Minibinder design against an AMP-binding enzyme from an unclassified Nostoc

Target sequence: MEVEQCLYRHEAVLECAVIAIPHAKRGEVPKAFVTLKEGAQVTEQELIQFCRYQIAAFKCPTTIEFTTLPKTSTGKIQKYLLREKEWVGYEKRIYGG

Starting binder: SIIMRFDKLRSLVEEAVKKNPSDDLIFLEDVTDMILDRQEEKVKNGEKIAEKSIEILDELISGLENGEKDINRLINIILEMPQ

This is the structural model for those sequences.
């Protein structure tokens, strides 16, 4: 993922996942979920600007949530859990029926 | 009032996107909406809006009213809004 690769370049980022979320005007927009390295400090707006300088505007997230990421026992990030949370109140069949 | 500034900025950006739905203007609208939503929540909770935030709002409003063509400059300005 180009957006995820961009975020991983930032020294503060430990892990990230990017998913599409609902947006009233666009239908869907990218949102990033980021775990920061211990002691690292960066704001949502700083990371958005960091991405904006590197990739095309329509690919950049306009929101970033700082959180721990859900993982399998083998360490794979479980994006479907993030999608379920963000699409509450929408038809879940769009993302896995 | 500060709420009137929020409403004015949203309207100017929306109008600009309608005239020219470029990727940069669409991005400006989306980040402006995100940042203003959070500033409005601060106001709803009784928090004081920083003086820097008022300066940024006035600069953005003025730039859009005067036909500012450097959309990336406007994006950089709104992203400097104190959180």
């Amino acid at each position: 993922m180009e957006v995820e690769q961009c975020l991983y370049r930032h020294e503060a980022v430990l892990e990230c996942a990017v998913i599409a979320i609902p947006h009233a005007k666009r239908g869907e927009v990218p949102k990033a979920f980021v775990t920061l390295k211990e002691g690292a400090q960066v704001t949502e707006q700083e990371l958005i600007q960091f991405c904006r300088y590197q990739i095309a505007a329509f690919k950049c997230p306009t929101t970033i949530e700082f959180t721990t990421l859900p993982k399998t026992s083998t360490g794979k990030i479980q994006k479907y859990l993030l999608r379920e949370k963000e699409w509450v109140g929408y038809e879940k069949r769009i993302y896995g029926g | 009032s500060i709420i009137m500034r929020f409403d004015k900025l949203r309207s100017l950006v929306e109008e600009a996107v309608k005239k020219n739905p470029s990727d940069d203007l669409i991005f400006l609208e989306d980040v402006t909406d995100m940042i203003l939503d959070r500033q409005e929540e601060k106001v709803k909770n009784g928090e004081k809006i920083a003086e820097k935030s008022i300066e940024i709002l006035d600069e953005l409003i003025s730039g859009l009213e005067n036909g500012e063509k450097d959309i990336n400059r406007l994006i950089n300005i709104i992203l400097e809004m104190p959180q």

All structures here were modeled and all binding effects computed, so read each outcome as a prediction rather than a measurement.

Variant 1. Glu29→Arg was predicted to be harmful. In the binder's second helix, Glu29 had rested against the target's Lys25 and formed salt bridges with both Lys25 and Arg26. With arginine there, the binder could not be placed reliably, probably because a positive charge now faced a positive patch. The starting design remained the parent.

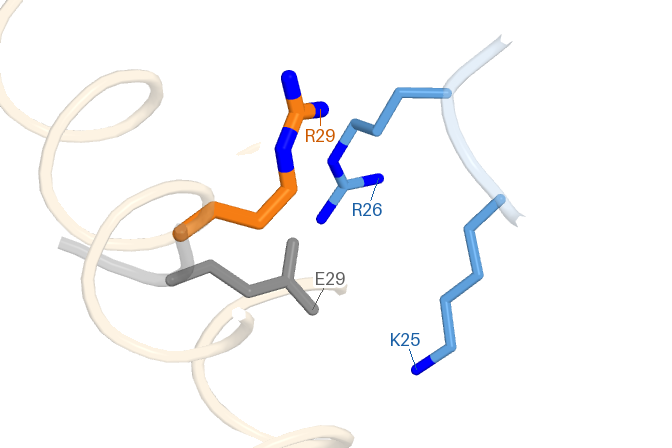
Glu29→Arg beside the target's Lys25 and Arg26, with the old side chain gray, the new one orange and target residues blue. Each close-up shows one of several predicted models, with close polar atoms joined by dashes; the discussion ignores those that don't recur across predictions.

Variant 2. Gly63→Ala was predicted to be helpful and was carried forward. Neither residue, in the binder's third helix, made lasting contact with the target, and binder Gln83 lost its hydrogen bond to target Thr43, so the interface did not explain the gain. Alanine favors a helix more than glycine does and may have steadied the fold.

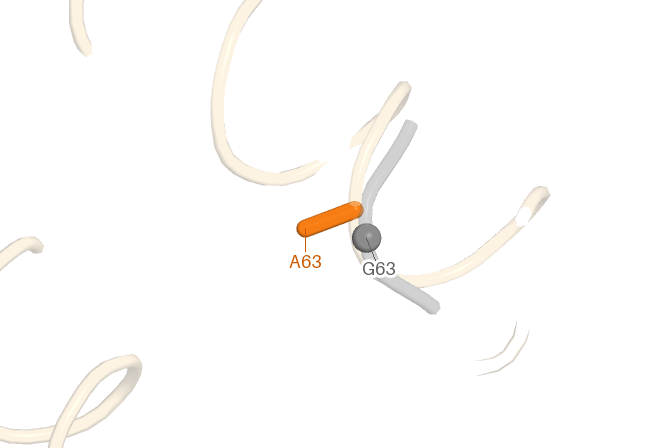
Gly63→Ala, with no target residue near enough to be drawn.

Variant 3. Ile26→Lys came out as helpful in the prediction and joined the parent. Isoleucine, early in the second helix, had lain against the target's Arg26. Lysine kept that contact and added a backbone hydrogen bond to the same residue. Despite the like charges, its flexible, unbranched chain may have allowed a better fit.

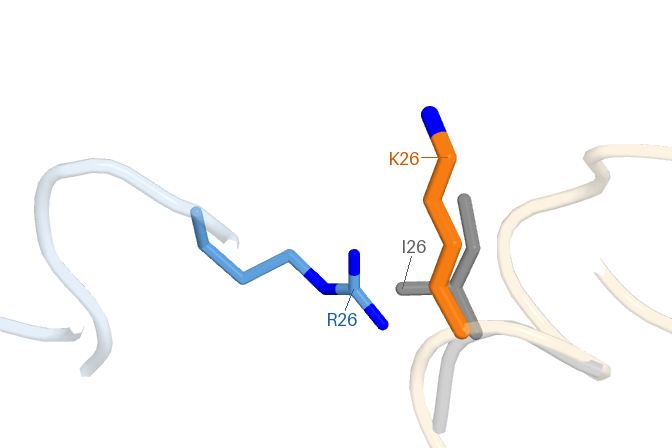
Ile26→Lys next to the target's Arg26.

Variant 4. Asp23→Asn/Leu79→His was predicted to be very harmful and was dropped. Asp23 had touched the target's Phe58, while Leu79, in the fourth helix, had nestled against target Gln45, Ile48 and Gln49, with a backbone hydrogen bond to Gln45. No dependable binding arrangement emerged afterward. A polar ring may suit the leucine's site poorly, but the two swaps were not separated.

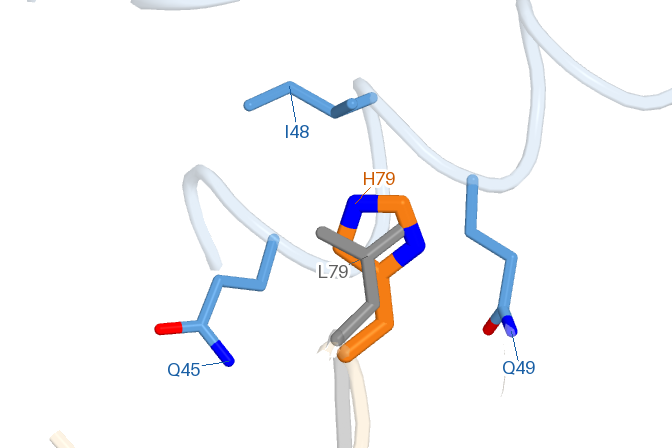
Leu79→His, laid onto the parent's pose, with the target's Gln45, Ile48 and Gln49.

Variant 5. For Lys26→Phe/Gln83→Arg, the predicted effect was very harmful, and the parent stood. Lys26 had engaged the target's Arg26, and Gln83, at the end of the binder's tail, had leaned on target Gln45. The variant's position on the target was too uncertain to read contacts from, and either the rigid ring or the new charge could have been responsible.

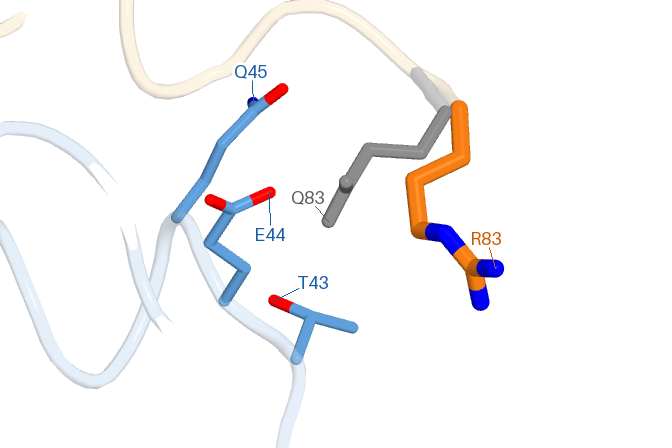
Gln83→Arg, laid onto the parent's pose, near the target's Thr43, Glu44 and Gln45.

Variant 6. Met34→His was predicted to be harmless, with no clear gain, and was not adopted. Like methionine, histidine in the second helix sat against the target's Glu44 and Thr63, and it added a hydrogen bond to Glu44. That bond may only have offset the cost of drawing a polar ring out of water.

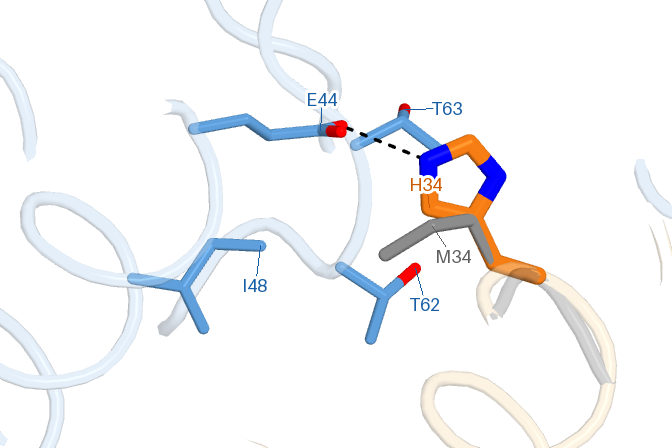
Met34→His among the target's Glu44, Ile48, Thr62 and Thr63.

Variant 7. Glu80→Asn was neutral in the prediction, leaving the parent unchanged. Glu80, at the end of the fourth helix, had only grazed the target's Gln45, and asparagine brushed Gln45 and Gln49 just as lightly. The charge at this peripheral position apparently contributed little.

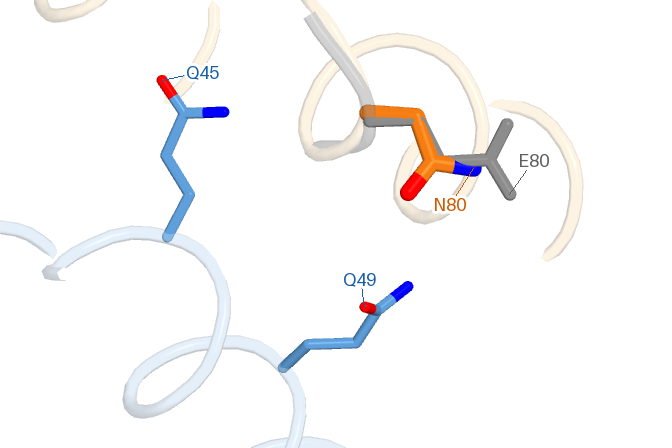
Glu80→Asn near the target's Gln45 and Gln49.

Variant 8. Asp23→Glu/Asp33→Asn was predicted to be harmless but no improvement, and was set aside. Glu23 merely skimmed the target's Phe58, and Asn33 gave up the salt bridge to target Lys25. Binder Asp24 lost its bridge to target Arg52, and binder Glu29 and Val31 loosened against target Lys25 and Thr62, respectively. In exchange, binder Glu14 paired with Lys25, while binder Asp30 and Asn76 hydrogen-bonded to target His23 and Arg52, respectively. These gains and losses may have canceled.

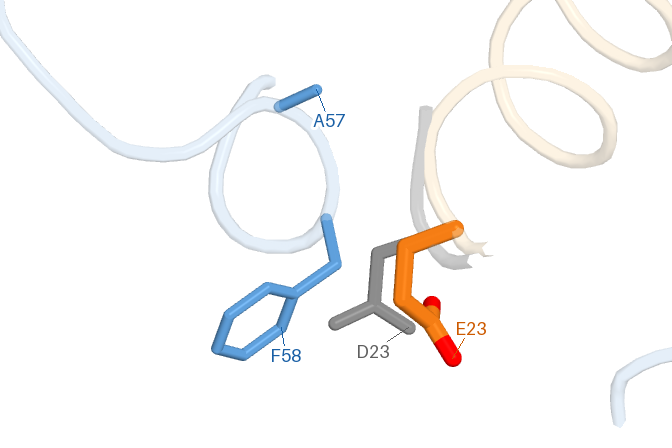
Asp23→Glu beside the target's Ala57 and Phe58.

Variant 9. With Glu80→Met, predicted binding was essentially unchanged, and the parent was retained. Methionine made the same faint contact with the target's Gln45 as glutamate had. A hydrophobic side chain seemingly found nothing to bury itself against here.

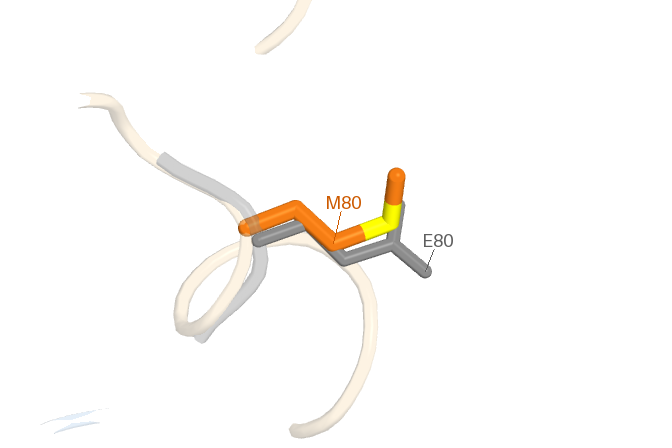
Glu80→Met, with no target residue close enough to be shown.

Variant 10. Asn76→His/Gln83→His was predicted to be strongly harmful and went no further. In the fourth helix, Asn76 had hydrogen-bonded to the target's Gln49, whereas histidine bonded to target Tyr53 instead. His83 kept only a glancing contact with target Gln45, and binder Asp24 lost its salt bridge to target Arg52. The larger ring at 76 may have shifted the helix, though neither swap was tried alone.

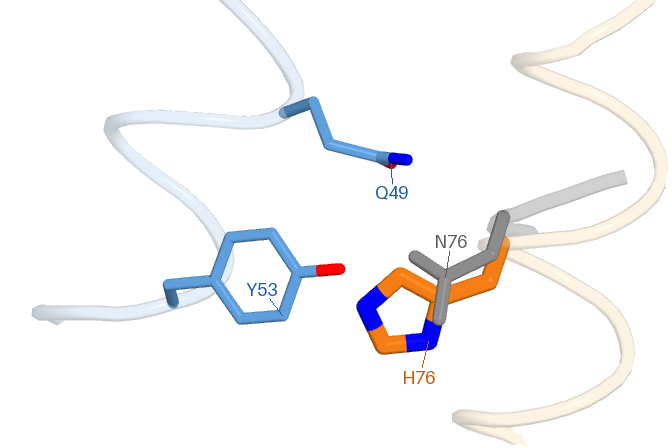
Asn76→His with the target's Gln49 and Tyr53.

Variant 11. Met34→His/Arg38→Lys was predicted to be helpful, and both swaps entered the parent. His34 again hydrogen-bonded to the target's Glu44 while staying against Glu44 and Thr63. One helical turn along, Lys38 preserved the arginine's salt bridge to Glu44. Since His34 alone had been neutral, the gain came from the lysine or from the combination. Perhaps the slimmer lysine shared the carboxylate with histidine more easily.

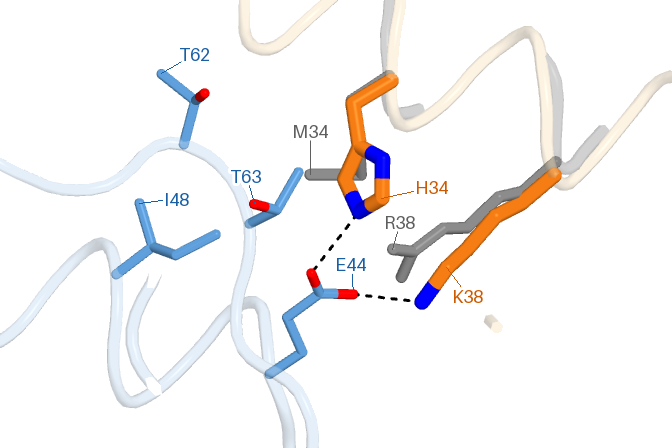
Met34→His/Arg38→Lys with the target's Glu44, Ile48, Thr62 and Thr63.

Variant 12. Glu29→Gly had a severely harmful predicted effect and was discarded. Glycine made no lasting target contact, forfeiting the salt bridges to the target's Lys25 and Arg26. A new hydrogen bond from binder Asn76 to target Arg52 did not make up for it. Besides removing the charge, glycine may have weakened the helix.

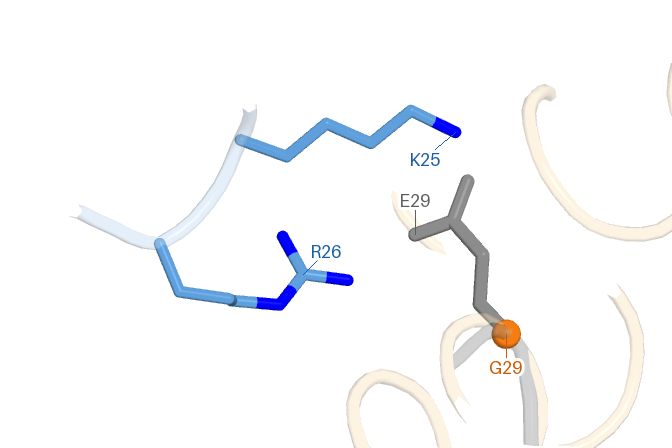
Glu29→Gly opposite the target's Lys25 and Arg26.

Variant 13. On its own, Lys26→Phe was predicted to be very harmful, so lysine stayed. Phenylalanine kept both the side-chain contact and the backbone hydrogen bond with the target's Arg26, and binder Asp23 gained contact with target Phe58. The contacts therefore did not explain the loss, but this swap could have been enough to account for variant 5.

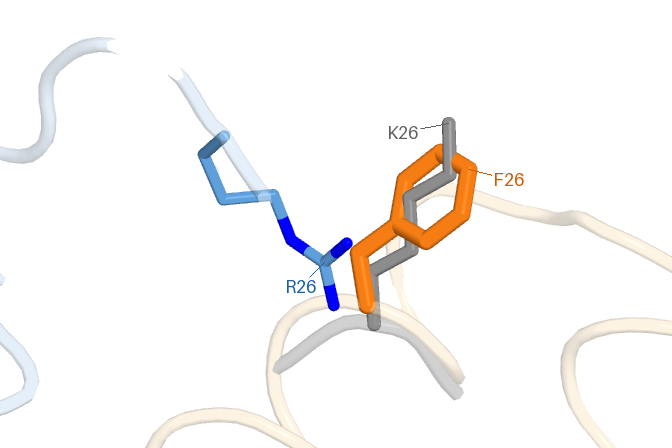
Lys26→Phe against the target's Arg26.

Variant 14. The prediction for Glu80→Ser/Gln83→Met was helpful, and this variant became the parent. Ser80 grazed the target's Gln45 as glutamate had. Gln83 had by now been only lightly touching target Thr43, Glu44 and Gln45, and Met83 brushed Gln45 alone. Such weak contacts offered no explanation, and neither swap could be credited separately.

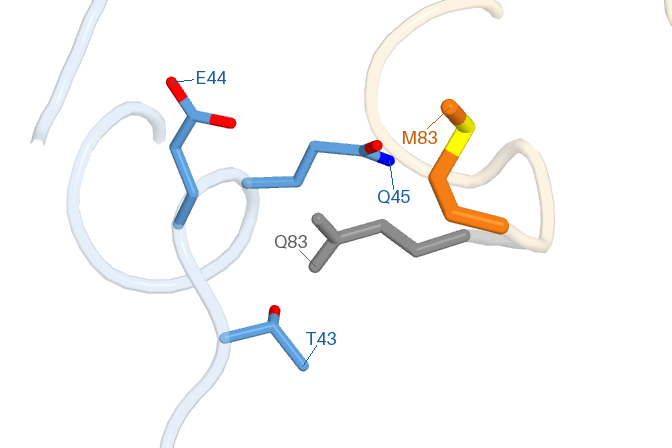
Gln83→Met near the target's Thr43, Glu44 and Gln45.

Variant 15. Glu29→Trp/Asp30→Ser was predicted to be very harmful and was not kept. Trp29 lay against the target's Lys25 and Arg26 but could form no salt bridge. Ser30 still touched target Thr62 but offered Arg26 only a hydrogen bond in place of a charge pair. Binder Asp24 and Asp33 lost their bridges to target Arg52 and Lys25, respectively, and binder Lys26 lost its backbone bond. New links from binder Glu14 to Lys25 and binder Asn76 to Arg52 fell short, suggesting that this basic patch needed the acids directly opposite it.

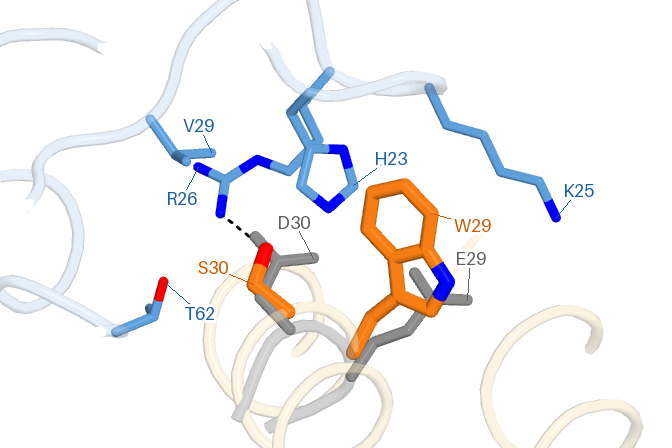
Glu29→Trp/Asp30→Ser with the target's His23, Lys25, Arg26, Val29 and Thr62.

Variant 16. Lys26→Val/Leu79→His also left the parent in place, with a strongly harmful predicted effect. The swaps replaced the binder's contact with target Arg26 and its leucine against target Gln45, Ile48 and Gln49, and no trustworthy complex resulted. His79 was shared with variant 4, making it a suspect, although branched valine at 26 could also have contributed.

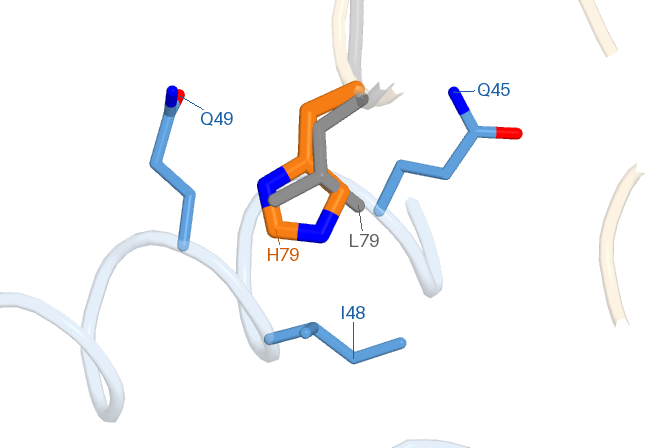
Leu79→His, superimposed on the parent's pose, facing the target's Gln45, Ile48 and Gln49.

Variant 17. Glu29→Val was predicted to be harmful and was passed over. Valine scarcely reached the target's Lys25 and Arg26, and binder Asp24 lost its bridge to target Arg52. The binder gained contacts from Glu14 to target Lys25, Phe27 to target Ile48 and Asn76 to target Arg52, without recovering. Every replacement at 29 had removed the negative charge, the likeliest common cause of harm.

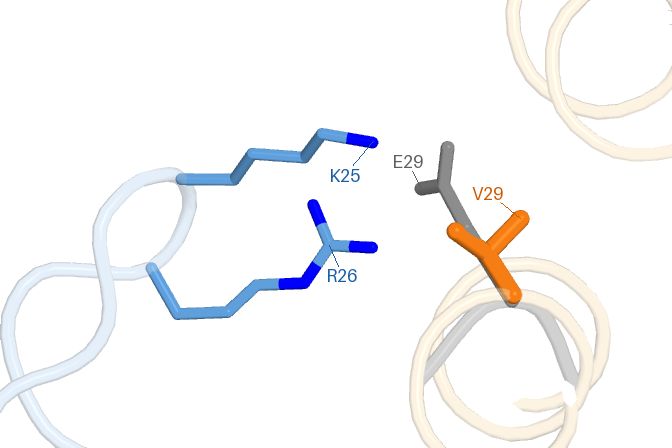
Glu29→Val facing the target's Lys25 and Arg26.

Variant 18. Leu79→Ile, too, was harmful in the prediction, and leucine was retained. Isoleucine kept the backbone hydrogen bond to the target's Gln45 and its contact with Gln45 and Gln49, but no longer reached Ile48. Binder Met83 settled onto Gln45, while binder Asp24 and Asn76 lost their links to target Arg52 and Tyr53, respectively. Branching nearer the backbone probably spoiled the fit, so shape seemed to matter as well as hydrophobicity.

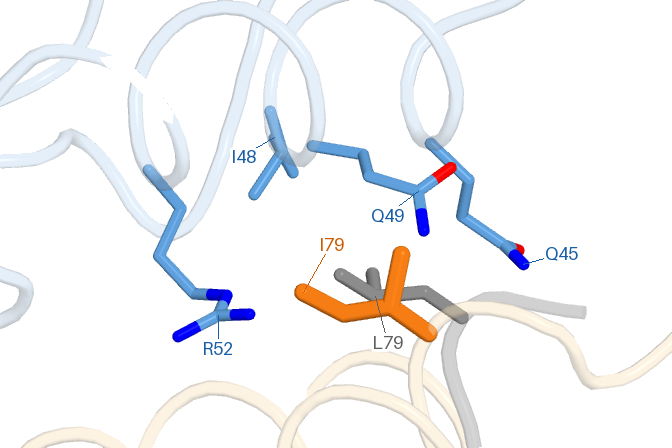
Leu79→Ile among the target's Gln45, Ile48, Gln49 and Arg52.

Variant 19. His34→Lys/Lys38→Glu was predicted to be very harmful, and the parent was kept. Lys34 formed a salt bridge with the target's Glu44 and lay against target Thr62 and Thr63, but Glu38 put a negative charge close to Glu44. Binder Asp30 also lost contact with Thr62, while binder Met83 gained it with target Gln45. Repulsion at 38 was the plausible cause, though it was not isolated.

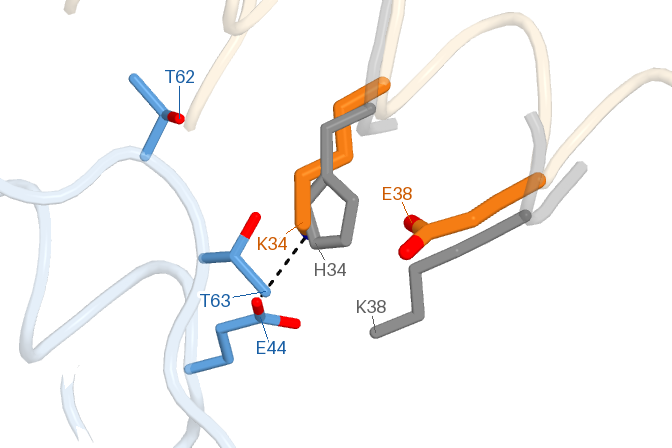
His34→Lys/Lys38→Glu with the target's Glu44, Thr62 and Thr63.

The best design was variant 14, carrying Ile26→Lys/Met34→His/Arg38→Lys/Gly63→Ala/Glu80→Ser/Gln83→Met. It was predicted to bind far better than the starting design, with a confidently modeled interface.

Final binder: SIIMRFDKLRSLVEEAVKKNPSDDLKFLEDVTDHILDKQEEKVKNGEKIAEKSIEILDELISALENGEKDINRLINIILSMPM

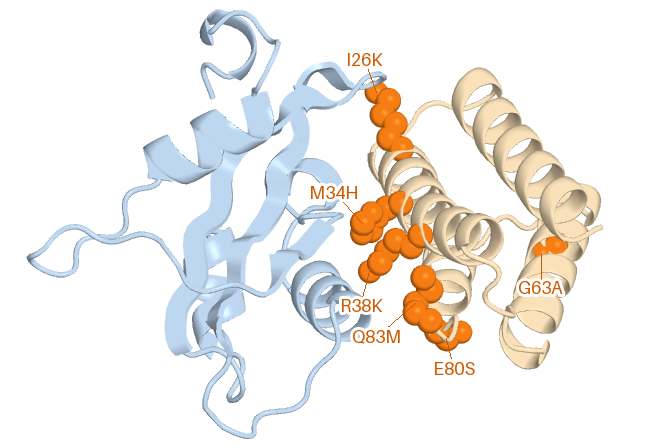
The whole final complex, with the target pale blue, the binder pale orange and side chains that differ from the start as orange spheres.

The predictions favor a binder whose second helix matches the target's charges. The target's Lys25 and Arg26 call for acids, most clearly binder Glu29, supported by Asp30 and the apparently more dispensable Asp33. Target Glu44 is best met by binder His34 together with Lys38, and flexible lysine is preferred at binder position 26. Binder Phe27 covers target Arg52, Ala57, Cys60 and Thr62, with binder Val31 on Thr62 and Ile35 on target Gln45, although these three were never varied.

On the fourth helix, the predictions favor Leu79 against the target's Gln45, Ile48 and Gln49, and probably a small polar Asn76 toward target Gln49 and Tyr53. Binder Asn72 and Asp24 hold target Arg52, and the backbone of binder Met81 bonds to Gln45. Binder position 80 tolerates varied side chains, and Ala63 is favored away from the interface. The changes to avoid are losing the acid at 29, phenylalanine at 26, isoleucine and probably histidine at 79, and probably an acid at 38.